# A minibinder against the thiamine biosynthesis protein ApbE

A tryptophan marks the binding site on the bacterial thiamine biosynthesis protein ApbE, lying in a strand beside a helix. Lysines and aliphatic side chains make up much of the surrounding surface. Every structure and every effect on binding described here is predicted by computation, not measured.

Target: MGTEQRVTSNMEYRERTYRNRISKGNLTTFHVQVKETDLYISADKNYNDITLESVSKCRRNIEEYIKYRPIFLNSLTPIEKDEFAPPLVRDMIEASRICGVGPMASVAGAIARYVGTDLLEYSDNVIVENGGDIFLKVVDNDARVGIFAGDSPLSYKIALRIKAADTPVGICTSSGTVGHSLSLGAADAVCVISESTPLADAAATFIGNRVKRKGDIKRALHAGSQITGILGILIIVKDKLGAWGKIELI

Starting binder: MRRRRRTTVIVRFLDDDGEELEIEVINEDGQFFVVFDPDVPSLKGLHIKIDDNSLIISYKGERYELTNDD

The two are predicted to dock like this:
Amino acid sequence: MGTEQRVTSNMEYRERTYRNRISKGNLTTFHVQVKETDLYISADKNYNDITLESVSKCRRNIEEYIKYRPIFLNSLTPIEKDEFAPPLVRDMIEASRICGVGPMASVAGAIARYVGTDLLEYSDNVIVENGGDIFLKVVDNDARVGIFAGDSPLSYKIALRIKAADTPVGICTSSGTVGHSLSLGAADAVCVISESTPLADAAATFIGNRVKRKGDIKRALHAGSQITGILGILIIVKDKLGAWGKIELI
Amino acid sequence: MRRRRRTTVIVRFLDDDGEELEIEVINEDGQFFVVFDPDVPSLKGLHIKIDDNSLIISYKGERYELTNDD
Repeated sequence: MGTEQRVTSNMEYRERTYRNRISKGNLTTFHVQVKETDLYISADKNYNDITLESVSKCRRNIEEYIKYRPIFLNSLTPIEKDEFAPPLVRDMIEASRICGVGPMASVAGAIARYVGTDLLEYSDNVIVENGGDIFLKVVDNDARVGIFAGDSPLSYKIALRIKAADTPVGICTSSGTVGHSLSLGAADAVCVISESTPLADAAATFIGNRVKRKGDIKRALHAGSQITGILGILIIVKDKLGAWGKIELI
Repeated sequence: MRRRRRTTVIVRFLDDDGEELEIEVINEDGQFFVVFDPDVPSLKGLHIKIDDNSLIISYKGERYELTNDD
């Protein structure tokens, strides 16, 4: 069983209402979808063909590795390292081992990072949104990331300010209550910031699995704060918010 | 075991309408955690900035600041 069950990716071809809202400035926004991989990209120009090629490459690496080592798809816990795996796959395995989750928990973040990194060869500014998982590099203007938290009264009422000088970073959001959620918890949003987007994604899953109710927020923040490589954490449960680390809320 | 310092402070702001914003601030070994339940209808005017050495909370013109000393 994969970590991501696509409810129906054809409904996600257009703009999704379940995304965080990111300030785009003068950037060009375009959309690329390959099967269940559904990306919104903002960059200096429309790089649709380059992006499509990058997504296809990422997907091939993952799909071929799954055929080689089926436990990569099915495991809900870390698996052994493999020095011969493609770099994207090695990053997913490493993130899973750091966070104590299955390798596929970081797939959305890993694709966002690798597509984003490929696009940096052509564009100074790159934002890749893979659902709630964001790879962000901006050079002139700080970014504002409005947090989507479903039916929470805090949804879109809180934003993160990300300084351009602190990018590239990954900003990954997990939810137990929103849309086609795969989280085991009940948080409306768990948002994690890391220089490693796959790590942020895996950590968001790890933290999200530990939040069943408002009273879990402090303990979940503390658990997440112990993960090496996590810069900041934001948790929203209904009308309650908790944060730790290098965070600017506006 | 090194000294573990954990302090908890409740920071309260009151706006002109009598609405209260209460933020729990936890400092554990120089690491800042904030937790709050904003029953206030609007979070307009709220700014929280946490970095390695400081925490700043600003709400509707009032400011609270903590700094870690080396």

Residues numbered up to 70 belong to the binder, and those above 150 to the target. In the starting model, binder strand 3 pairs with the target backbone at L241 and A243, and strand 4 at I247 and L249. Binder Q31 and F33 meet the tryptophan, W244, while strand 2 faces the helix at K218 and H222. Each variant is made from and compared with the reference, the best design so far.

## The strands and their connecting loop

The first variant is F32->W + P38->A + V40->E. F32 grazes A243, W244 and G245, P38 rests against L154, and V40 has no stable contact. Together the substitutions are predicted to boost binding, and the variant becomes the reference. A38 forms a backbone hydrogen bond with D239, and D39 now lies against that residue, while W32 and E40 add no contacts. Alanine has the amide hydrogen that proline lacks, which may help extend the pairing, though its contribution is not isolated.

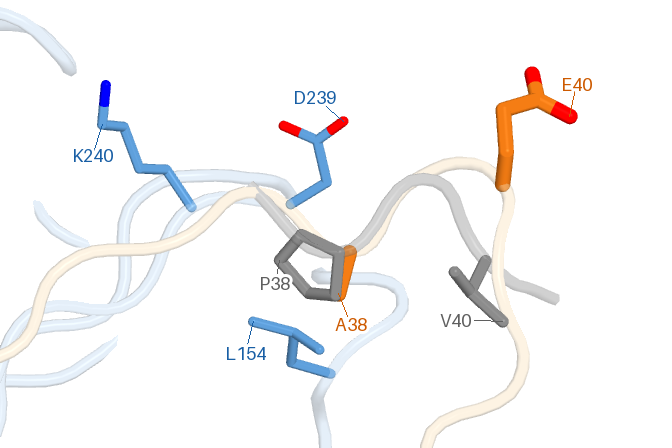
P38->A + V40->E near target L154, D239 and K240, with old side chains in gray, new ones in orange and target residues in blue. Only one of the repeated predictions is pictured each time, with dashes for its possible hydrogen bonds; a bond that most other predictions lack is treated as absent in the text.

In E28->N + A38->K + I48->Y + K49->Y, the outgoing E28 hydrogen-bonds to H222, A38 pairs with D239, I48 pairs and packs with L249, and K49 touches E248. The change is predicted to diminish binding sharply. No reliable complex emerges; one possibility is that tyrosine is too bulky for the space beside L249.

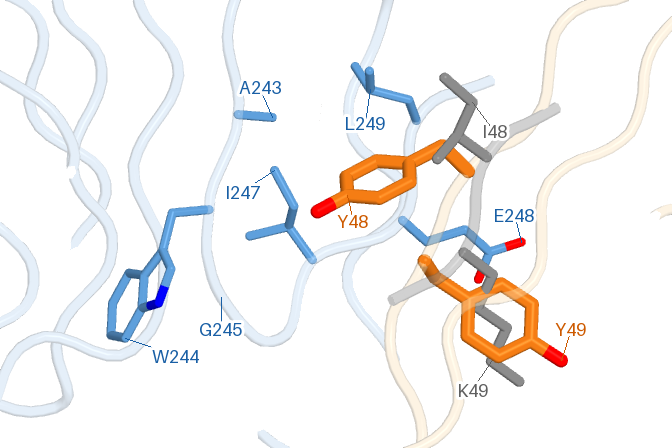
I48->Y + K49->Y with target A243, W244, G245, I247, E248 and L249.

R2->S + D37->E + N53->D replaces two residues without stable contacts, along with D37, which lies against K240 and near the like charge of D239. Predicted binding is essentially unchanged. The longer E37 reaches a salt bridge with K214 but remains close to D239, so attraction and repulsion may still compete.

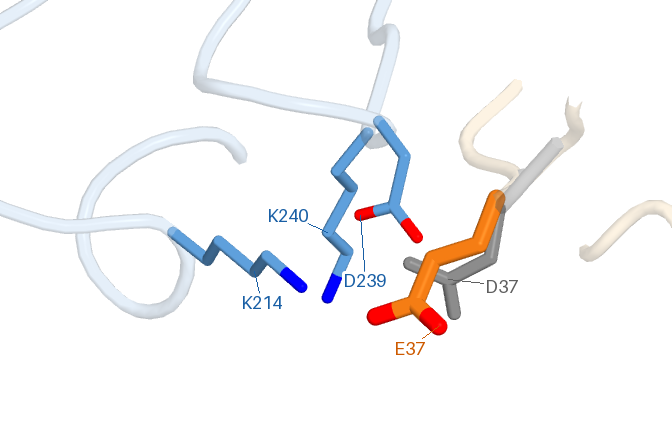
D37->E with target K214, D239 and K240.

## Strand 3 and its surroundings

Q31->E + F33->T + D37->E alters both ends of strand 3. Q31 hydrogen-bonds and packs with W244, F33 contacts L221, H222, S225 and W244, and D37 adjoins K240. The model shows no clear effect on binding. E31 keeps the hydrogen bond, but T33 only skims the target and E28 loses its bond to H222. The E37–K214 bridge and a new backbone bond from W32 to G245 may compensate.

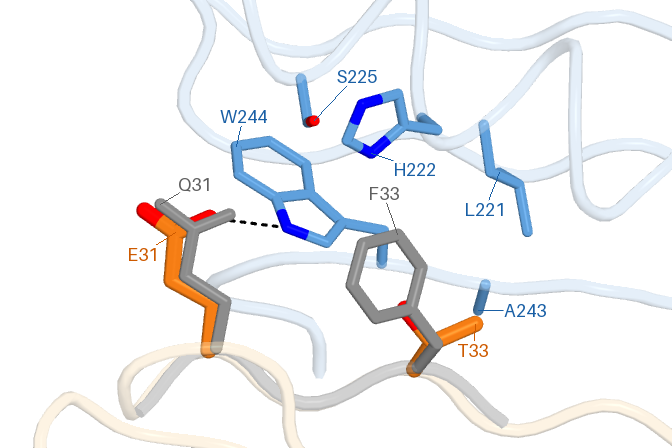
F33->T + Q31->E with target L221, H222, S225, A243 and W244.

Next is F36->Q + L46->I + D51->A. F36 pairs and packs with L241, L46 brushes L249 and I250, and D51 has no stable partner. This combination is expected to diminish binding greatly. Q36 retains the backbone bond but loses the packing, and the E28–H222 bond also goes. A polar amide is probably a poor replacement for a ring against leucine.

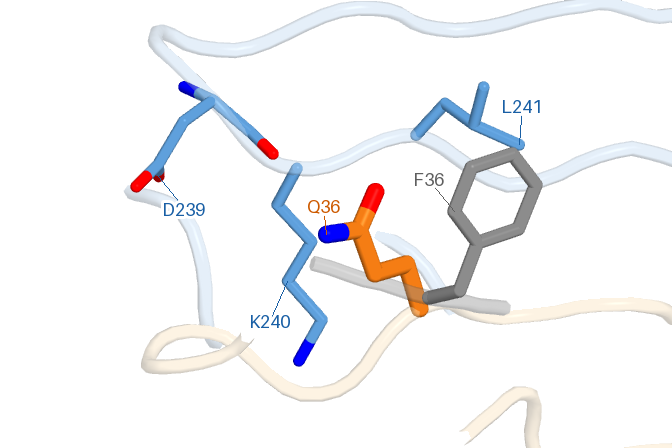
F36->Q with target D239, K240 and L241.

R4->N + E24->R + A38->V + D51->E involves R4's hydrogen bond to H222, E24's salt bridge to K218, A38's pairing with D239 and the uninvolved D51. Binding is predicted to stay about level. N4 and R24 lose their contacts, but E28 takes over the bridge to K218, which may cushion the loss. V38 keeps the backbone bond and touches L154.

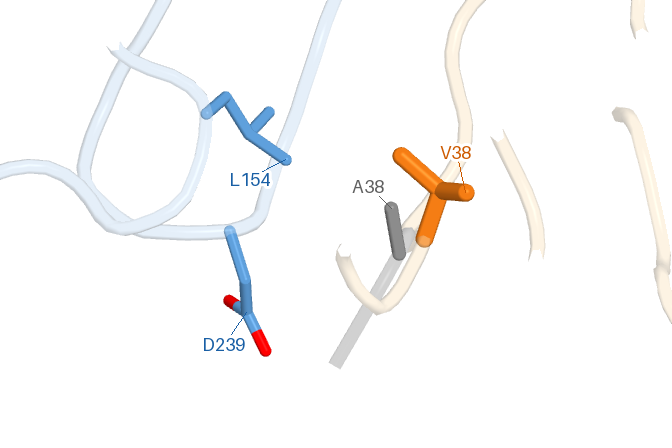
A38->V with target L154 and D239.

F36->Q + D39->N + K49->V replaces residues lying against L241, D239 and E248, respectively. The prediction is strongly diminished binding. Q36 still packs with L241 this time, and V49 with E248, but N39 leaves D239 and A38 loses its backbone bond. The substitution shared with the earlier F36->Q variant suggests that contact with L241 is not enough if the side chain is polar.

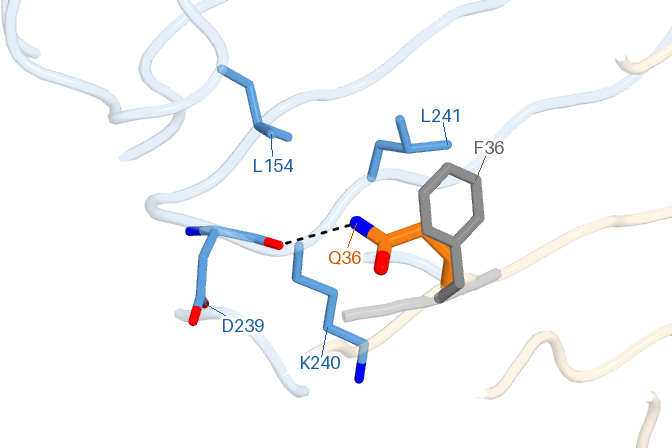
F36->Q with target L154, D239, K240 and L241.

In Q31->W + W32->M + V35->E + A38->R, the original Q31 bonds to W244, W32 lightly touches the same stretch, V35 packs with K218 and K240, and A38 pairs with D239. These changes are predicted to diminish binding substantially. E35 gains a salt bridge to K240, but the hydrogen bonds at positions 28, 31 and 38 disappear, and F33 loses H222 and S225. The new ion pair apparently cannot offset these losses.

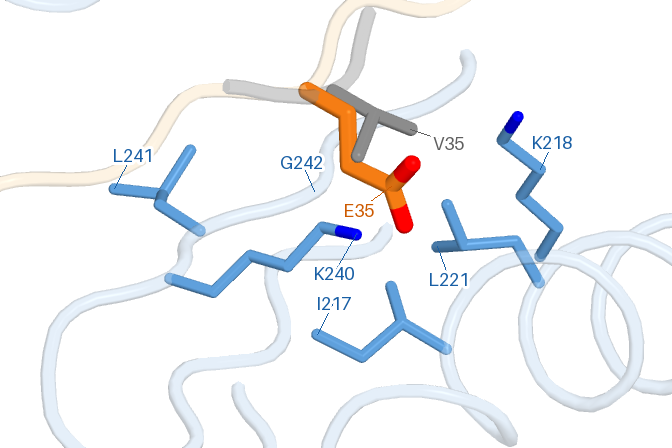
V35->E with target I217, K218, L221, K240, L241 and G242.

## Strand 4 and the helix-facing residues

E28->N + L43->Q + I48->E changes the partners of H222, I158 and L249, in that order. A steep fall in predicted binding follows. The binder cannot be placed with confidence, plausibly because polar and charged groups replace hydrophobic ones against I158 and L249.

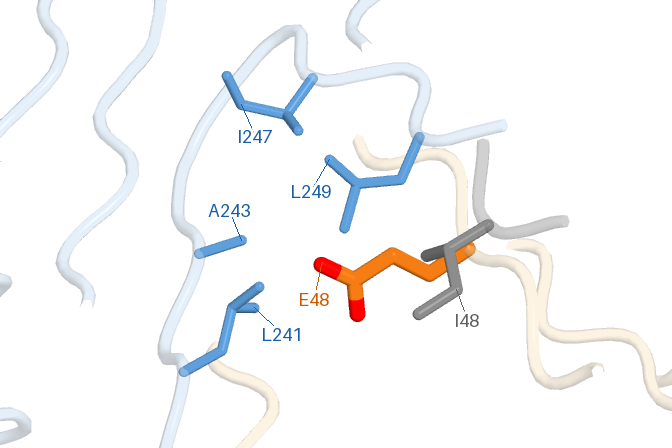
I48->E with target L241, A243, I247 and L249.

E28->M + Q31->M + V35->A + I50->L affects the hydrogen bonds to H222 and W244, V35's packing with K218 and K240, and I50, which touches G245 and I247 and pairs with the latter. The set is predicted to diminish binding. Neither methionine keeps its predecessor's hydrogen bond, and A35 makes only faint contact. L50 stays paired with I247 but packs against W244 instead. Any of these shifts could contribute.

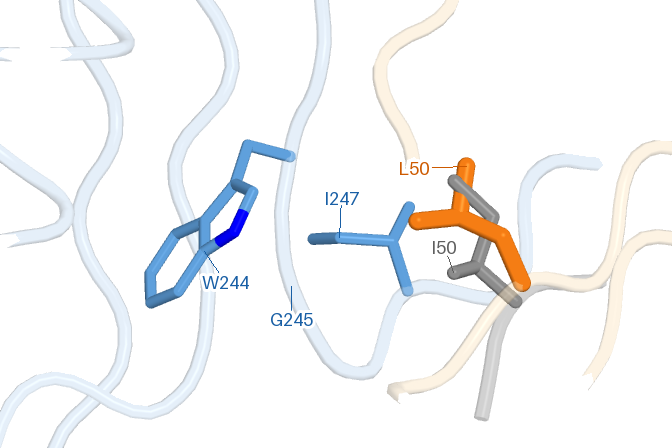
I50->L with target W244, G245 and I247.

With E28->L + A38->I + D39->N + I48->P, the residues replaced are E28 at H222, A38 and D39 at D239, and I48 at L249. Modelled binding is severely diminished, and no dependable binding mode is found. Proline cannot donate a backbone hydrogen bond and fits strands poorly, so it may disrupt the pairing with L249.

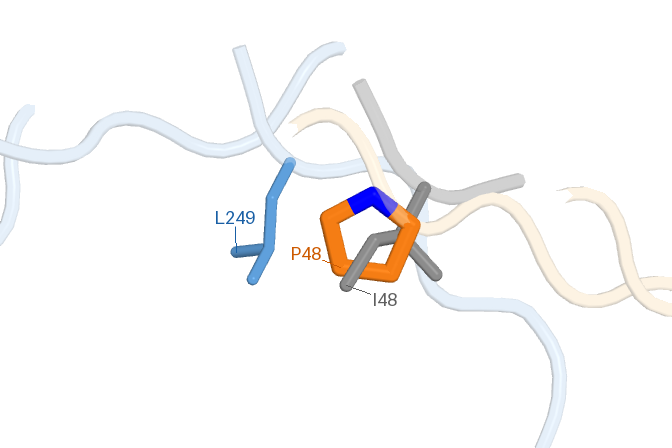
I48->P with target L249.

## The surface around L241

E28->D + Q31->K + F36->W + D37->N changes the residues that meet H222, W244, L241 and K240, respectively. The calculation points to diminished binding. D28 keeps its hydrogen bond, W36 spreads across I158, L241 and L249, and E40 forms a salt bridge with K157. However, K31 loses the bond to W244 and N37 makes only light contact. Those losses may outweigh the gains, or tryptophan may fit less well than its contacts imply.

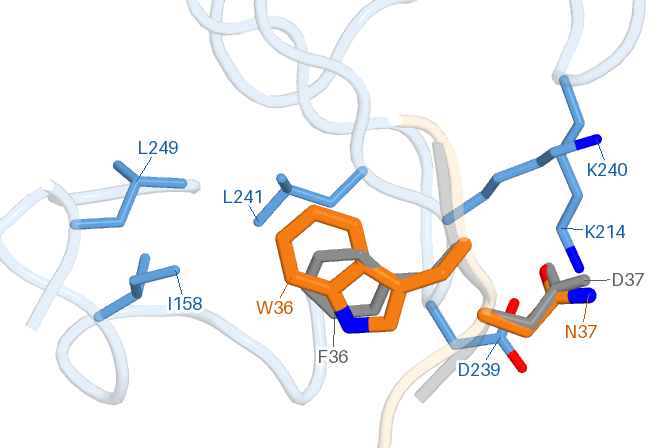
F36->W + D37->N with target I158, K214, D239, K240, L241 and L249.

In V34->L + V35->I + D39->K + K49->R, V34 pairs with A243, V35 packs with K218 and K240, D39 adjoins D239, and K49 touches E248. No appreciable change in binding is predicted. These contacts persist, and L34 adds packing with A243. K39 removes a like-charge pairing with D239, while R49 introduces one with K163. The largely conservative chemistry probably explains the tolerance.

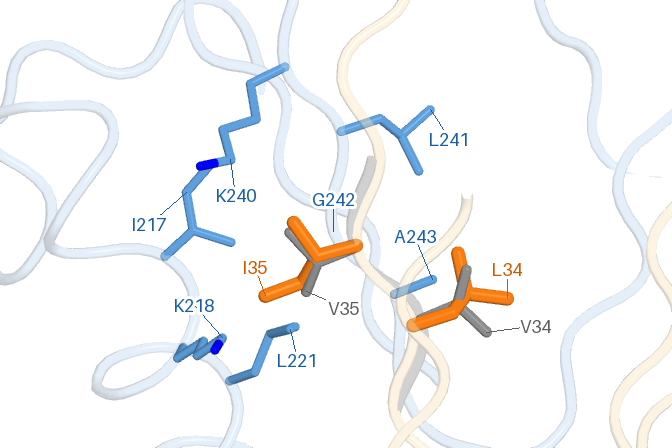
V35->I + V34->L with target I217, K218, L221, K240, L241, G242 and A243.

F36->R + L46->I + I50->V replaces F36 at L241, L46 at the fringe of L249 and I250, and I50 at G245 and I247. It is predicted to diminish binding drastically, leaving the binder's position uncertain. A charge against L241 is the likeliest cause, although the smaller V50 may also lose packing.

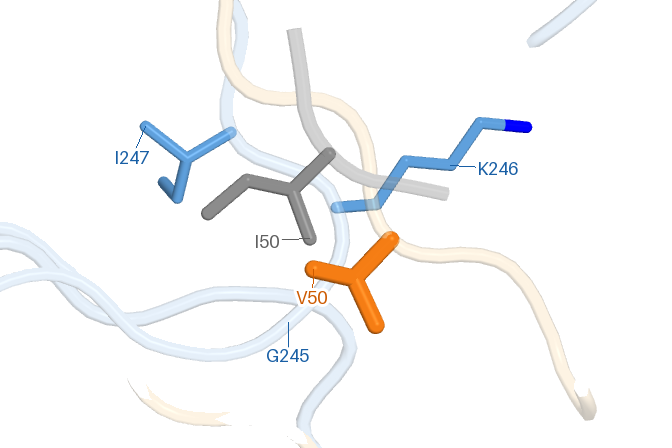
I50->V with target G245, K246 and I247.

F36->K + D39->S + I48->E alters the partners of L241, D239 and L249. Here, predicted binding drops markedly. There is no trustworthy complex to inspect, but both target leucines would face charged side chains, which are costly to shield from water.

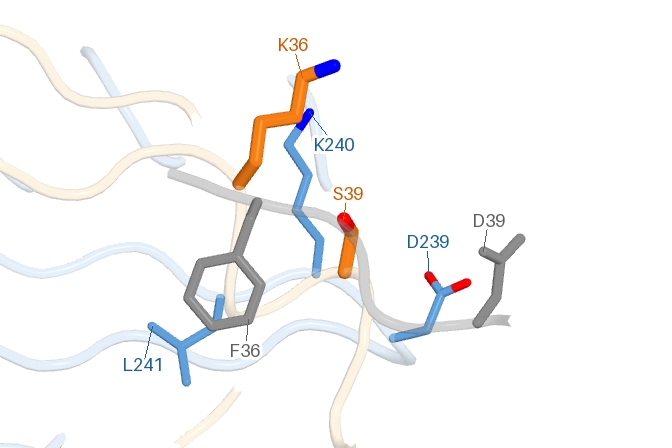
F36->K + D39->S near target D239, K240 and L241, with the variant laid onto the reference's pose.

## The charged rim

In E24->R + Q31->N + L43->F + K49->L, the old residues bridge to K218, hydrogen-bond to W244, pack with I158 and touch E248, respectively. The variant is expected to diminish binding. F43 contacts K157 and I158, L49 retains E248, and E28 again takes over K218 from position 24. The shorter N31 loses the bond to W244, a plausible cause given that E24->R was tolerated earlier.

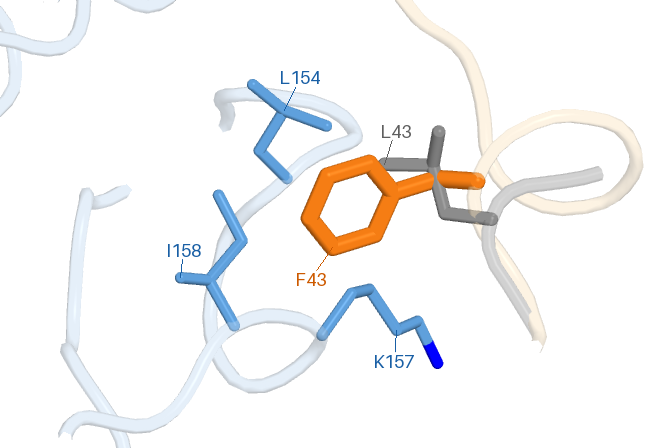
L43->F with target L154, K157 and I158.

V11->A + D37->E + P41->E + E62->Q replaces D37, beside D239 and K240, and three residues with no stable target contact. These substitutions are predicted to boost binding, and the variant becomes the reference. E37 bridges to K214, E40 bridges to K157, L43 gains L154, and D39 leaves the like-charged D239. Earlier variants with D37->E gave no net gain, so it cannot take the credit alone. Removing P41 may let the loop settle differently, but A11, E41 and Q62 make no stable contacts that would explain the result.

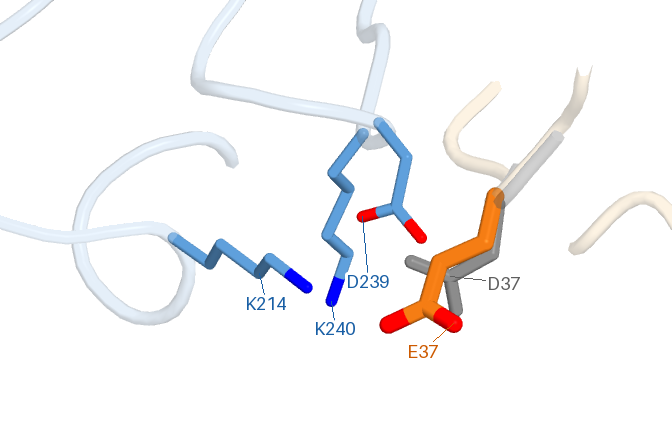
D37->E with target K214, D239 and K240.

## The resulting interface

This last reference is the best design overall, with a confidently modelled interface and better predicted binding than the start. It carries V11->A + F32->W + D37->E + P38->A + V40->E + P41->E + E62->Q.

Final binder: MRRRRRTTVIARFLDDDGEELEIEVINEDGQWFVVFEADEESLKGLHIKIDDNSLIISYKGQRYELTNDD

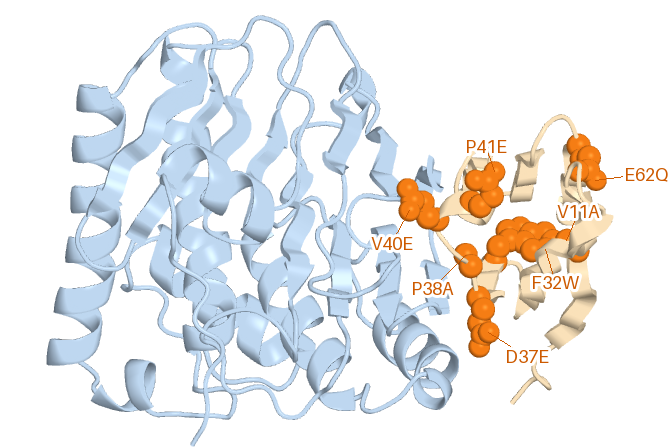
The final complex, with the target in pale blue, the binder in pale orange and side chains that differ from the start as orange spheres.

The predictions favor a binder that pairs its backbone with the target's, using positions 34, 36 and 38 against A243, L241 and D239, and positions 48 and 50 against L249 and I247. Hydrophobic side chains appear to carry this interface, particularly F36 and I48, supported by V35, L43 and I50. Every variant that replaces F36 or I48 has diminished predicted binding, although each includes other substitutions.

Beside W244, the models favor glutamine or glutamate at position 31, both of which keep the hydrogen bond. They also favor retaining E28 at H222, with less clear evidence, and placing glutamates at 37 and 40 to meet K214 and K157. Alanine or valine suits position 38, while 24, 33, 34 and 39 tolerate change in the combinations tried. The predictions argue against polar or charged residues at 36, against charge, bulk or proline at 48, and against trading established hydrogen bonds and packing for a new salt bridge.